A protein surface that mixes aromatic rings, charged side chains and loops is an awkward one to bind. Rings tend to favor close packing away from water, while polar groups need new partners for any water they give up. That is the problem posed by this site on an L,D-TPase catalytic domain-containing protein from Verrucomicrobiota.

The target sequence: MNRLLQFCALCAIFATISGCGTVTDLLTSNLPESHPGRPSIVVSLRAQEAYLYRGGYRTASSRISSGREGYRTPVGRFQVIRKDEDHRSSLYGDYVDDSGRVVKANIDTGRDSKPPHSHFVGTPMPYFLEFSPGYGLHQGYLPGVPASHGCIRMPYWKARQFYNAVRLGTPVVVKP

The starting design, a minibinder of 78 residues: MPGELSEKEAERVLEIFDEAFFLAMKESGGYISLSNIRVELEEKDFDYRFHFMKDSNYFDVEIRPKGESEWEKFRINV

Co-folded model of the target and the binder:
């Protein structure tokens, strides 16, 4: 039924002809990437997406891969506490021998013992934006599902884009 | 002059780029390099060859139909 119930409800004009709102919604999909304003990041774990805002306008979005079951990405209100262009994990990585050969892969240093005559090599986390101790956004492989040890993986160019757009103290809101 | 990609083609090329970058990261032992990375990926109908530098605002991709010898070059702004 094609009711004009928005019209008919009472002041139908307000329900359906809030043209500024509608036009604004259509125009927000085309906002320039250089829009002025304070940066902020919103992460939706349900949608597996991250959004970059400037002054209330969404200027970019990215697919993500967040923490898998057993390694859930923290939900809450945070801010960027560290930026590191060439970060390596201190918790996750591989054990390698003196010749550089991987002897045990996919290590969690809190769970896996170190083989004799080996050393830890942390997983690279380029364009790292830490928002909680040990958790951040960074470049990583996206298999199409939540697959990380809790960090938020992004495609290379998106990770660089978010990294360059924010500074220490930038709000990061992680929503379920 | 390089050819133009449709928006859909450019989006697909970006997906292939991320896969190629992942493979390069694994092969390099986890280093990010400013050197050109050349990865040929087999799609059903095309070969791809990527070239990029870490600090640029673009990357180049060469695309060739399978069985052809000539590459066509495109630039993707990022």
């Amino acid at each position: 039924m094609n009711r004009l119930l928005q019209f008919c409800a009472l002041c139908a004009i307000f329900a359906t002809i809030s043209g500024c709102g509608t036009v604004t919604d259509l125009l927000t999909s085309n906002l320039p990437e250089s829009h002025p304003g304070r940066p902020s990041i919103v992460v939706s774990l349900r949608a597996q997406e991250a959004y970059l805002y400037r002054g209330g306008y969404r200027t970019a979005s990215s697919r993500i891969s967040s923490g898998r079951e057993g390694y859930r990405t923290p939900v809450g209100r945070f801010q960027v506490i560290r930026k590191d262009e060439d970060h390596r994990s201190s918790l996750y990585g591989d054990y390698v021998d003196d010749s550089g050969r991987v002897v045990k892969a996919n290590i969690d240093t809190g769970r896996d013992s170190k083989p004799p005559h080996s050393h830890f090599v942390g997983t690279p986390m380029p364009y790292f934006l830490e928002f909680s101790p040990g958790y951040g956004l960074h470049q990583g492989y996206l298999p199409g599902v939540p697959a990380s040890h809790g960090c938020i993986r992004m495609p290379y160019w998106k990770a660089r884009q978010f990294y360059n757009a924010v500074r220490l103290g930038t709000p990061v809101v992680v929503k379920p | 002059m390089p050819g133009e990609l449709s928006e859909k083609e450019a989006e697909r090329v970006l997906e292939i780029f991320d896969e190629a970058f992942f493979l390069a990261m694994k092969e390099s032992g986890g280093y990010i390099s400013l050197s050109n990375i050349r990865v040929e990926l087999e799609e059903k109908d095309f070969d791809y060859r990527f070239h990029f530098m870490k600090d640029s605002n673009y990357f180049d991709v060469e695309i060739r139909p399978k069985g052809e010898s000539e590459w066509e070059k495109f630039r993707i702004n990022v």

All structures and binding changes here are computed predictions, unconfirmed by measurement. Each round makes one or two replacements in the binder and compares the result with the incumbent, the best design so far.

## Round 1: Leucine and alanine in loops

What do I32L and S56A do together? Computed binding goes down. In the starting design, the binder's S56 hydrogen-bonds with the target's R160 through a backbone contact, while position 32 has no steady partner. The variant finds no reliable pose, and either replacement could be responsible.

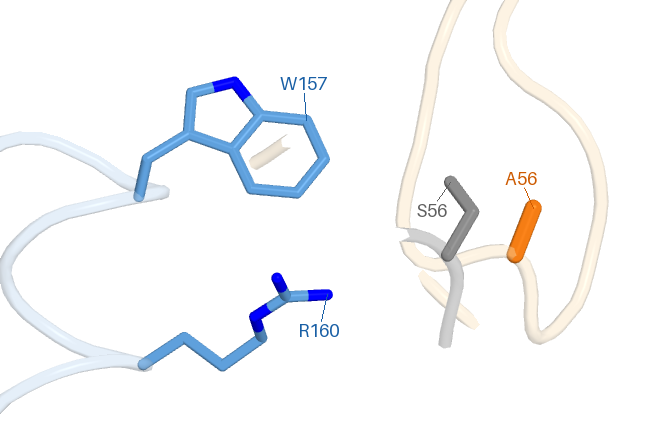
S56A is laid onto the earlier pose beside target W157 and R160, with the old side chain gray, the new one orange and target residues blue. In every panel, a dashed line is a polar contact in that particular model; a bond that most other predictions lack is treated as absent in the text.

## Round 2: Threonine and asparagine in loops

How do I32T and S56N fare at the same positions? Predicted binding is about level. The binder's N56 retains the bond with target R160, and in a shifted pose T32 meets target D86 while binder M25 reaches target P126. The extra contacts bring no clear benefit, so the starting design stays.

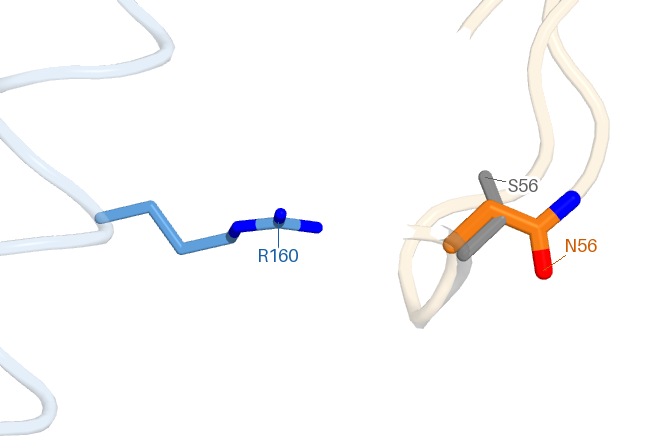
S56N is shown with target R160, the old binder laid onto the new pose.

## Round 3: The first helix and the tail

What follows from L14V with V78Y? The modelled interaction gets weaker. The binder's helical L14 only grazes target W157, while its terminal V78 rests against that ring. Shrinking one and enlarging the other may spoil the fit, but no dependable pose emerges to check.

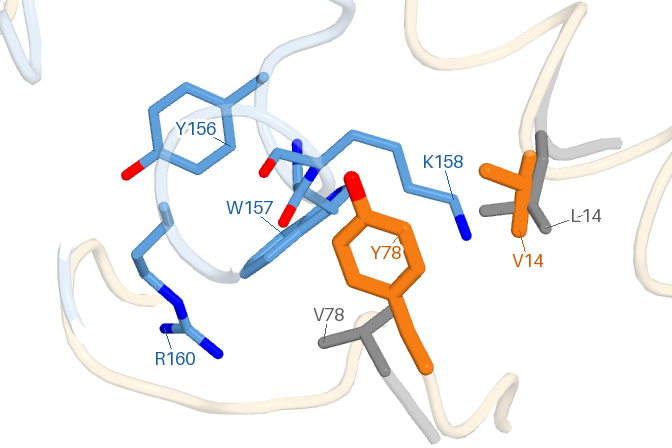
V78Y and L14V are laid onto the earlier pose near target Y156, W157, K158 and R160.

## Round 4: The first strand

How does the binder respond to V39I and L41E? The pair is predicted to weaken binding and leaves the pose uncertain. Neither original residue has a steady hold on the target, so the contacts offer no explanation.

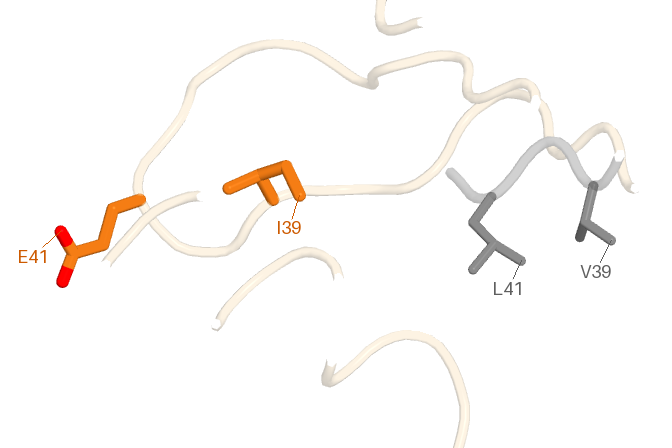
L41E and V39I are laid onto the earlier pose, with no target residue close enough to draw.

## Round 5: A hydroxyl on the helix

What does F21Y change? Computed binding hardly moves. Like the phenylalanine, the tyrosine lies against target Q139 and Y156, although the pose shifts and binder L14 picks up target L26. The shared ring seems to do the work, and the replacement is not kept.

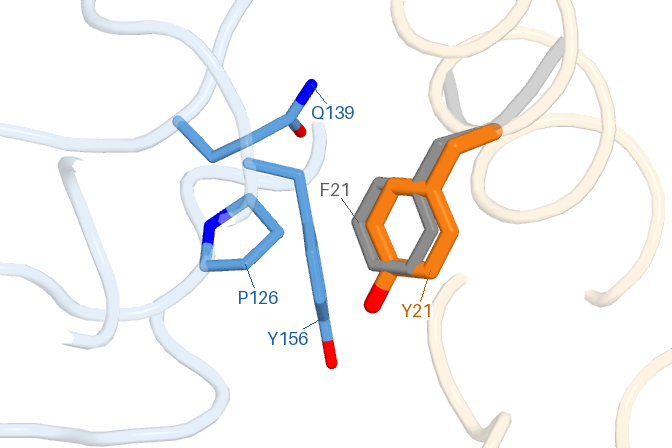
F21Y is shown with target P126, Q139 and Y156, the old binder laid onto the new pose.

## Round 6: A charge at the tail

What happens with V78K alone? It brings a predicted loss, with no settled pose. Valine offers target W157 a compact, nonpolar surface, whereas lysine is long and charged. Together with round 3, this suggests that larger, more polar side chains suit this spot poorly.

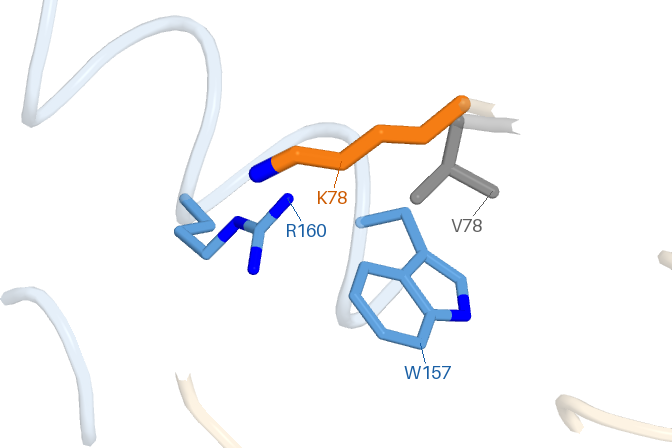
V78K is laid onto the earlier pose beside target W157 and R160.

## Round 7: An amide on the helix

What does F22Q do to the starting design? Computed binding falls. The binder's F22 leans on the ring of target Y141, and the glutamine variant has no convincing pose. In this background, the amide apparently cannot make up for the aromatic contact.

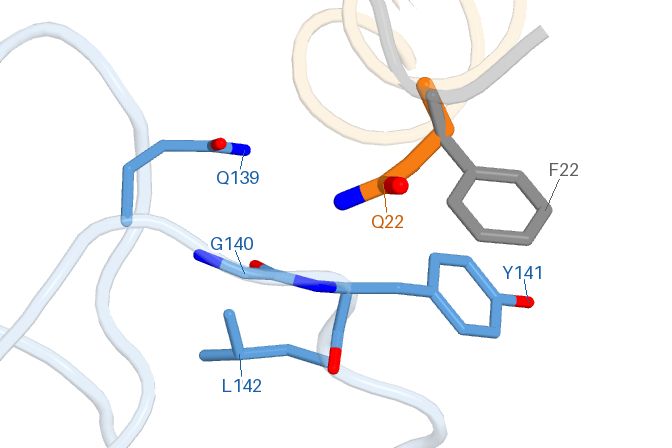
F22Q is laid onto the earlier pose near target Q139, G140, Y141 and L142.

## Round 8: Valines in loops

Where do I32V and K54V lead? To a weaker modelled interaction and an unresolved pose. The binder's K54 forms salt bridges with target E85 and D86, plus a backbone hydrogen bond involving target R160. Valine cannot pair with those acids, a plausible cause, although I32V is not ruled out.

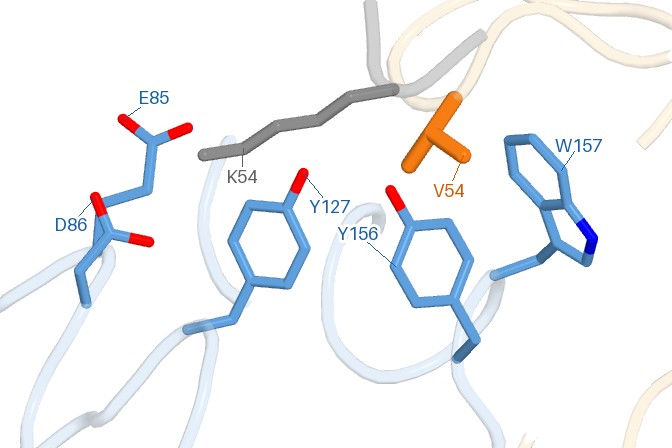
K54V is laid onto the earlier pose among target E85, D86, Y127, Y156 and W157.

## Round 9: A ring in a loop

What is the effect of N57Y? It is predicted to weaken binding. The binder's N57 just brushes target R160, and the tyrosine variant cannot be placed reliably. The ring might disturb the loop carrying K54 and S56, but such a faint contact explains little.

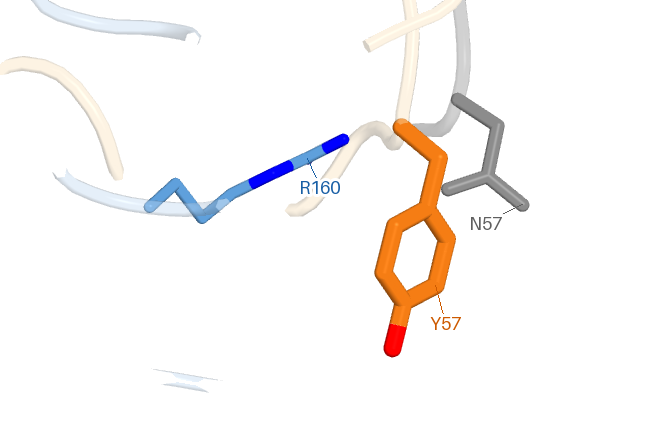
N57Y is laid onto the earlier pose next to target R160.

## Round 10: An amide on the second strand

How does F52N compare? Predicted binding is essentially unchanged. The binder's F52 sits against target W157, whereas asparagine has no steady partner and the binder docks differently. The phenyl ring appears dispensable, but removing it gains nothing, and the starting design remains the incumbent.

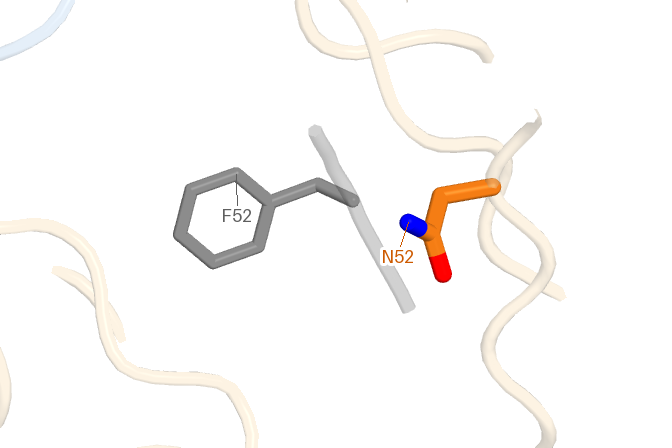
F52N is shown with the old binder laid onto the new pose and no target residue close enough to draw.

## Round 11: Rings on the strands

What comes of F52H with F74Y? A large predicted gain, which makes this the incumbent. In a different pose, the binder's H52 keeps the contact with target W157 and also lies against target R160. Histidine is flat and polar, which may suit a spot shared by a tryptophan and an arginine.

Position 74 has no steady target contact before or after. That points toward H52, but the replacements are not tested separately, and both carry forward.

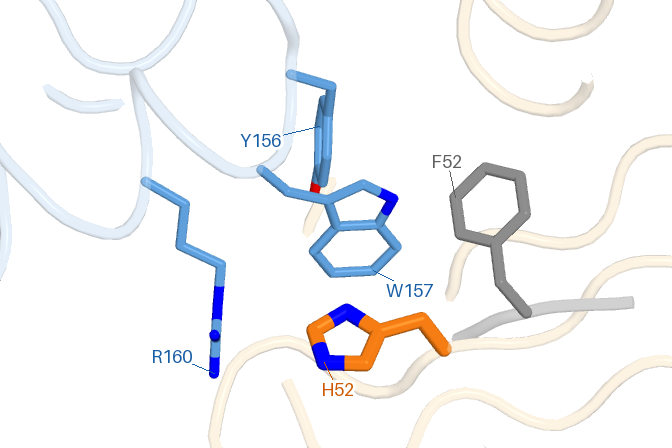
F52H is shown with target Y156, W157 and R160.

## Round 12: A charge reversal

What does E72K, on the fourth strand, do to the new incumbent? Computed binding drops sharply, and no clear pose survives. The binder's E72 has no steady contact with the target, so the interface does not account for the loss.

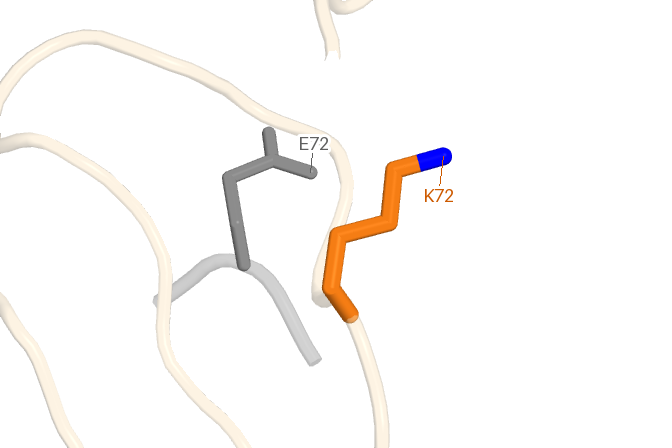
E72K is laid onto the earlier pose, with no target residue close enough to draw.

## Round 13: Similar-sized side chains

How about E9Q in the first helix and M53L in a loop? The modelled interaction gets much weaker, and the pose becomes doubtful. Neither original side chain steadily engages the target. The binder's M53 does sit between H52 and K54, but the cause remains unclear.

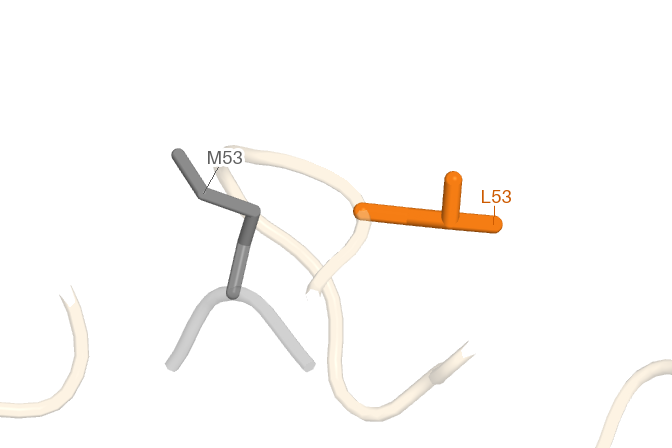
M53L is laid onto the earlier pose, with no target residue close enough to draw.

## Round 14: A lysine and a tyrosine

What results from L23K in the first helix and F46Y in the second strand? A predicted loss, with a shifted pose. Neither position holds the target before or after, so any effect is presumably indirect. The design from round 11 stays.

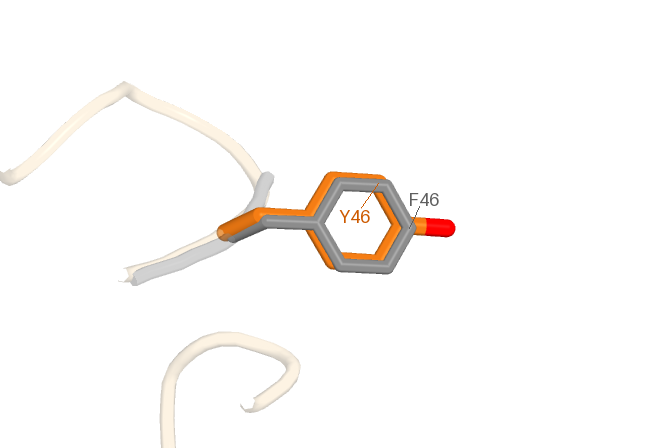
F46Y is shown with the old binder laid onto the new pose and no target residue close enough to draw.

## Round 15: The helix amide in another background

What does F22Q do with H52 and Y74 present? It is predicted to strengthen binding greatly, and the variant becomes the incumbent. Where phenylalanine simply rested on target Y141, glutamine nestles against Y141 and L142 and hydrogen-bonds to the backbone of target G140 and L142. The binder again adopts a different pose.

An amide can both donate and accept hydrogen bonds, making it a natural partner for loop backbone. Yet the same replacement brings a predicted loss in round 7. The likely reading is that the strand replacements allow an arrangement in which glutamine can reach its partners.

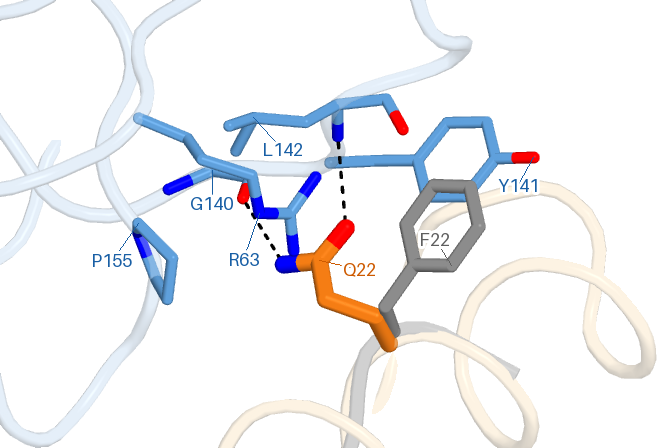
F22Q is shown with target R63, G140, Y141, L142 and P155, the old binder laid onto the new pose.

## Round 16: An acid on the helix

What does L14E do? Computed binding goes down steeply, leaving no trustworthy pose. In the incumbent, the binder's L14 is tucked against target L31 and W157. Burying a carboxylate between those nonpolar side chains would probably be costly.

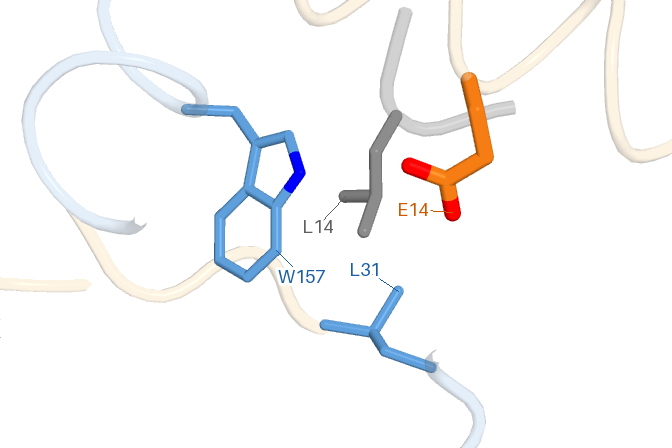
L14E is laid onto the earlier pose beside target L31 and W157.

## Round 17: A tryptophan and a lysine

What happens when Q22W joins the loop replacement S69K? The predicted loss is large, and the pose is undetermined. Tryptophan is bulky and cannot reproduce glutamine's hydrogen bonding to the backbone of target G140 and L142. The binder's S69 has no steady target partner, which makes Q22W the likelier cause without isolating it.

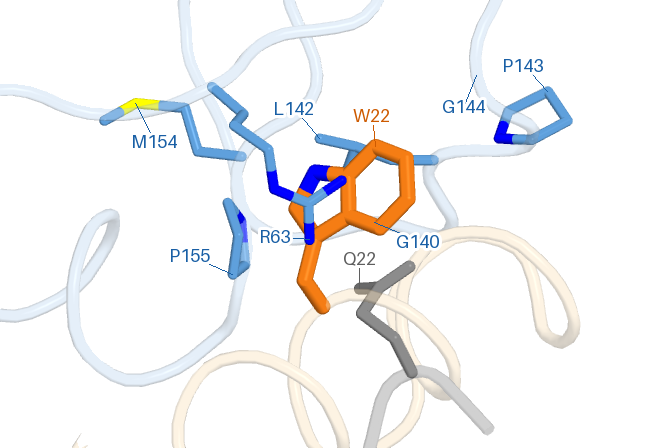
Q22W is laid onto the earlier pose near target R63, G140, L142, P143 and P155.

## Round 18: A hydroxyl on the second strand

What does F46Y do by itself? The modelled interaction stays about as strong. Position 46 still has no steady target contact, though binder I37 now touches target Y156, and the incumbent stays. This casts suspicion on L23K in round 14, although the backgrounds differ.

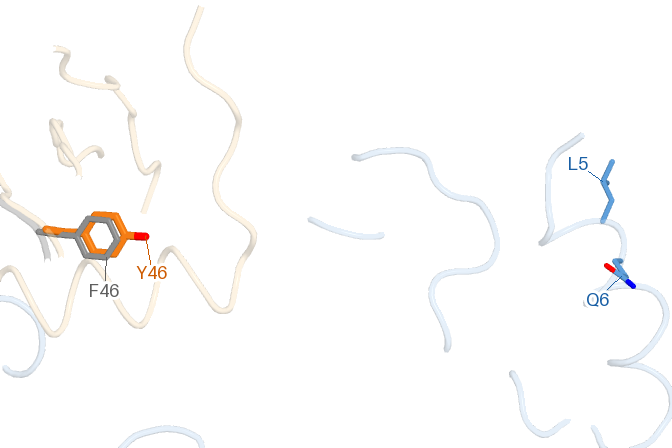
F46Y is shown with target L5 and Q6.

## What this target wants

The best design comes from round 15. It carries F22Q, F52H and F74Y, with a well-defined modelled interface and far stronger predicted binding than the start.

Its sequence: MPGELSEKEAERVLEIFDEAFQLAMKESGGYISLSNIRVELEEKDFDYRFHHMKDSNYFDVEIRPKGESEWEKYRINV

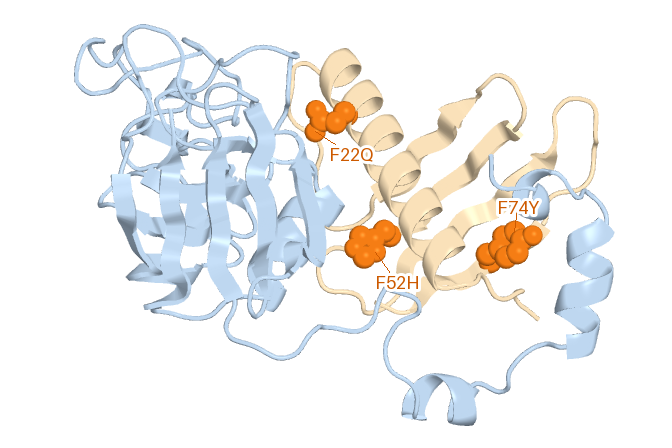
The final complex shows the target in pale blue, the binder in pale orange and the side chains that differ from the start as orange spheres.

The predictions favor nonpolar cover for the target's Y156 and W157. The binder's F17, F21 and F59 supply rings against Y156, while its L14 and V78 meet target L31 and W157. Leucine at 14 and compact valine at 78 fare better than the alternatives tried.

Around that patch, they favor well-placed polar groups. In the final model, binder H52 hydrogen-bonds to target Y156 and R160, and binder Q22 engages the backbone of G140 and L142, a benefit seen only with H52 and Y74 present. The binder's K54 pairs with target D86, and position 56 keeps its bond to R160 as serine or, in the starting background, asparagine. Other contacts go untested: binder D18 bonds to the backbone of target Y156 through K158, binder E15 pairs with K158, and both ends of the binder reach target N30.

The predictions argue against charge at binder positions 14 and 78, bulk at 57 and, less certainly, tryptophan at 22 or losing the lysine at 54. They also favor caution away from the interface, where E72K alone brings a large computed loss.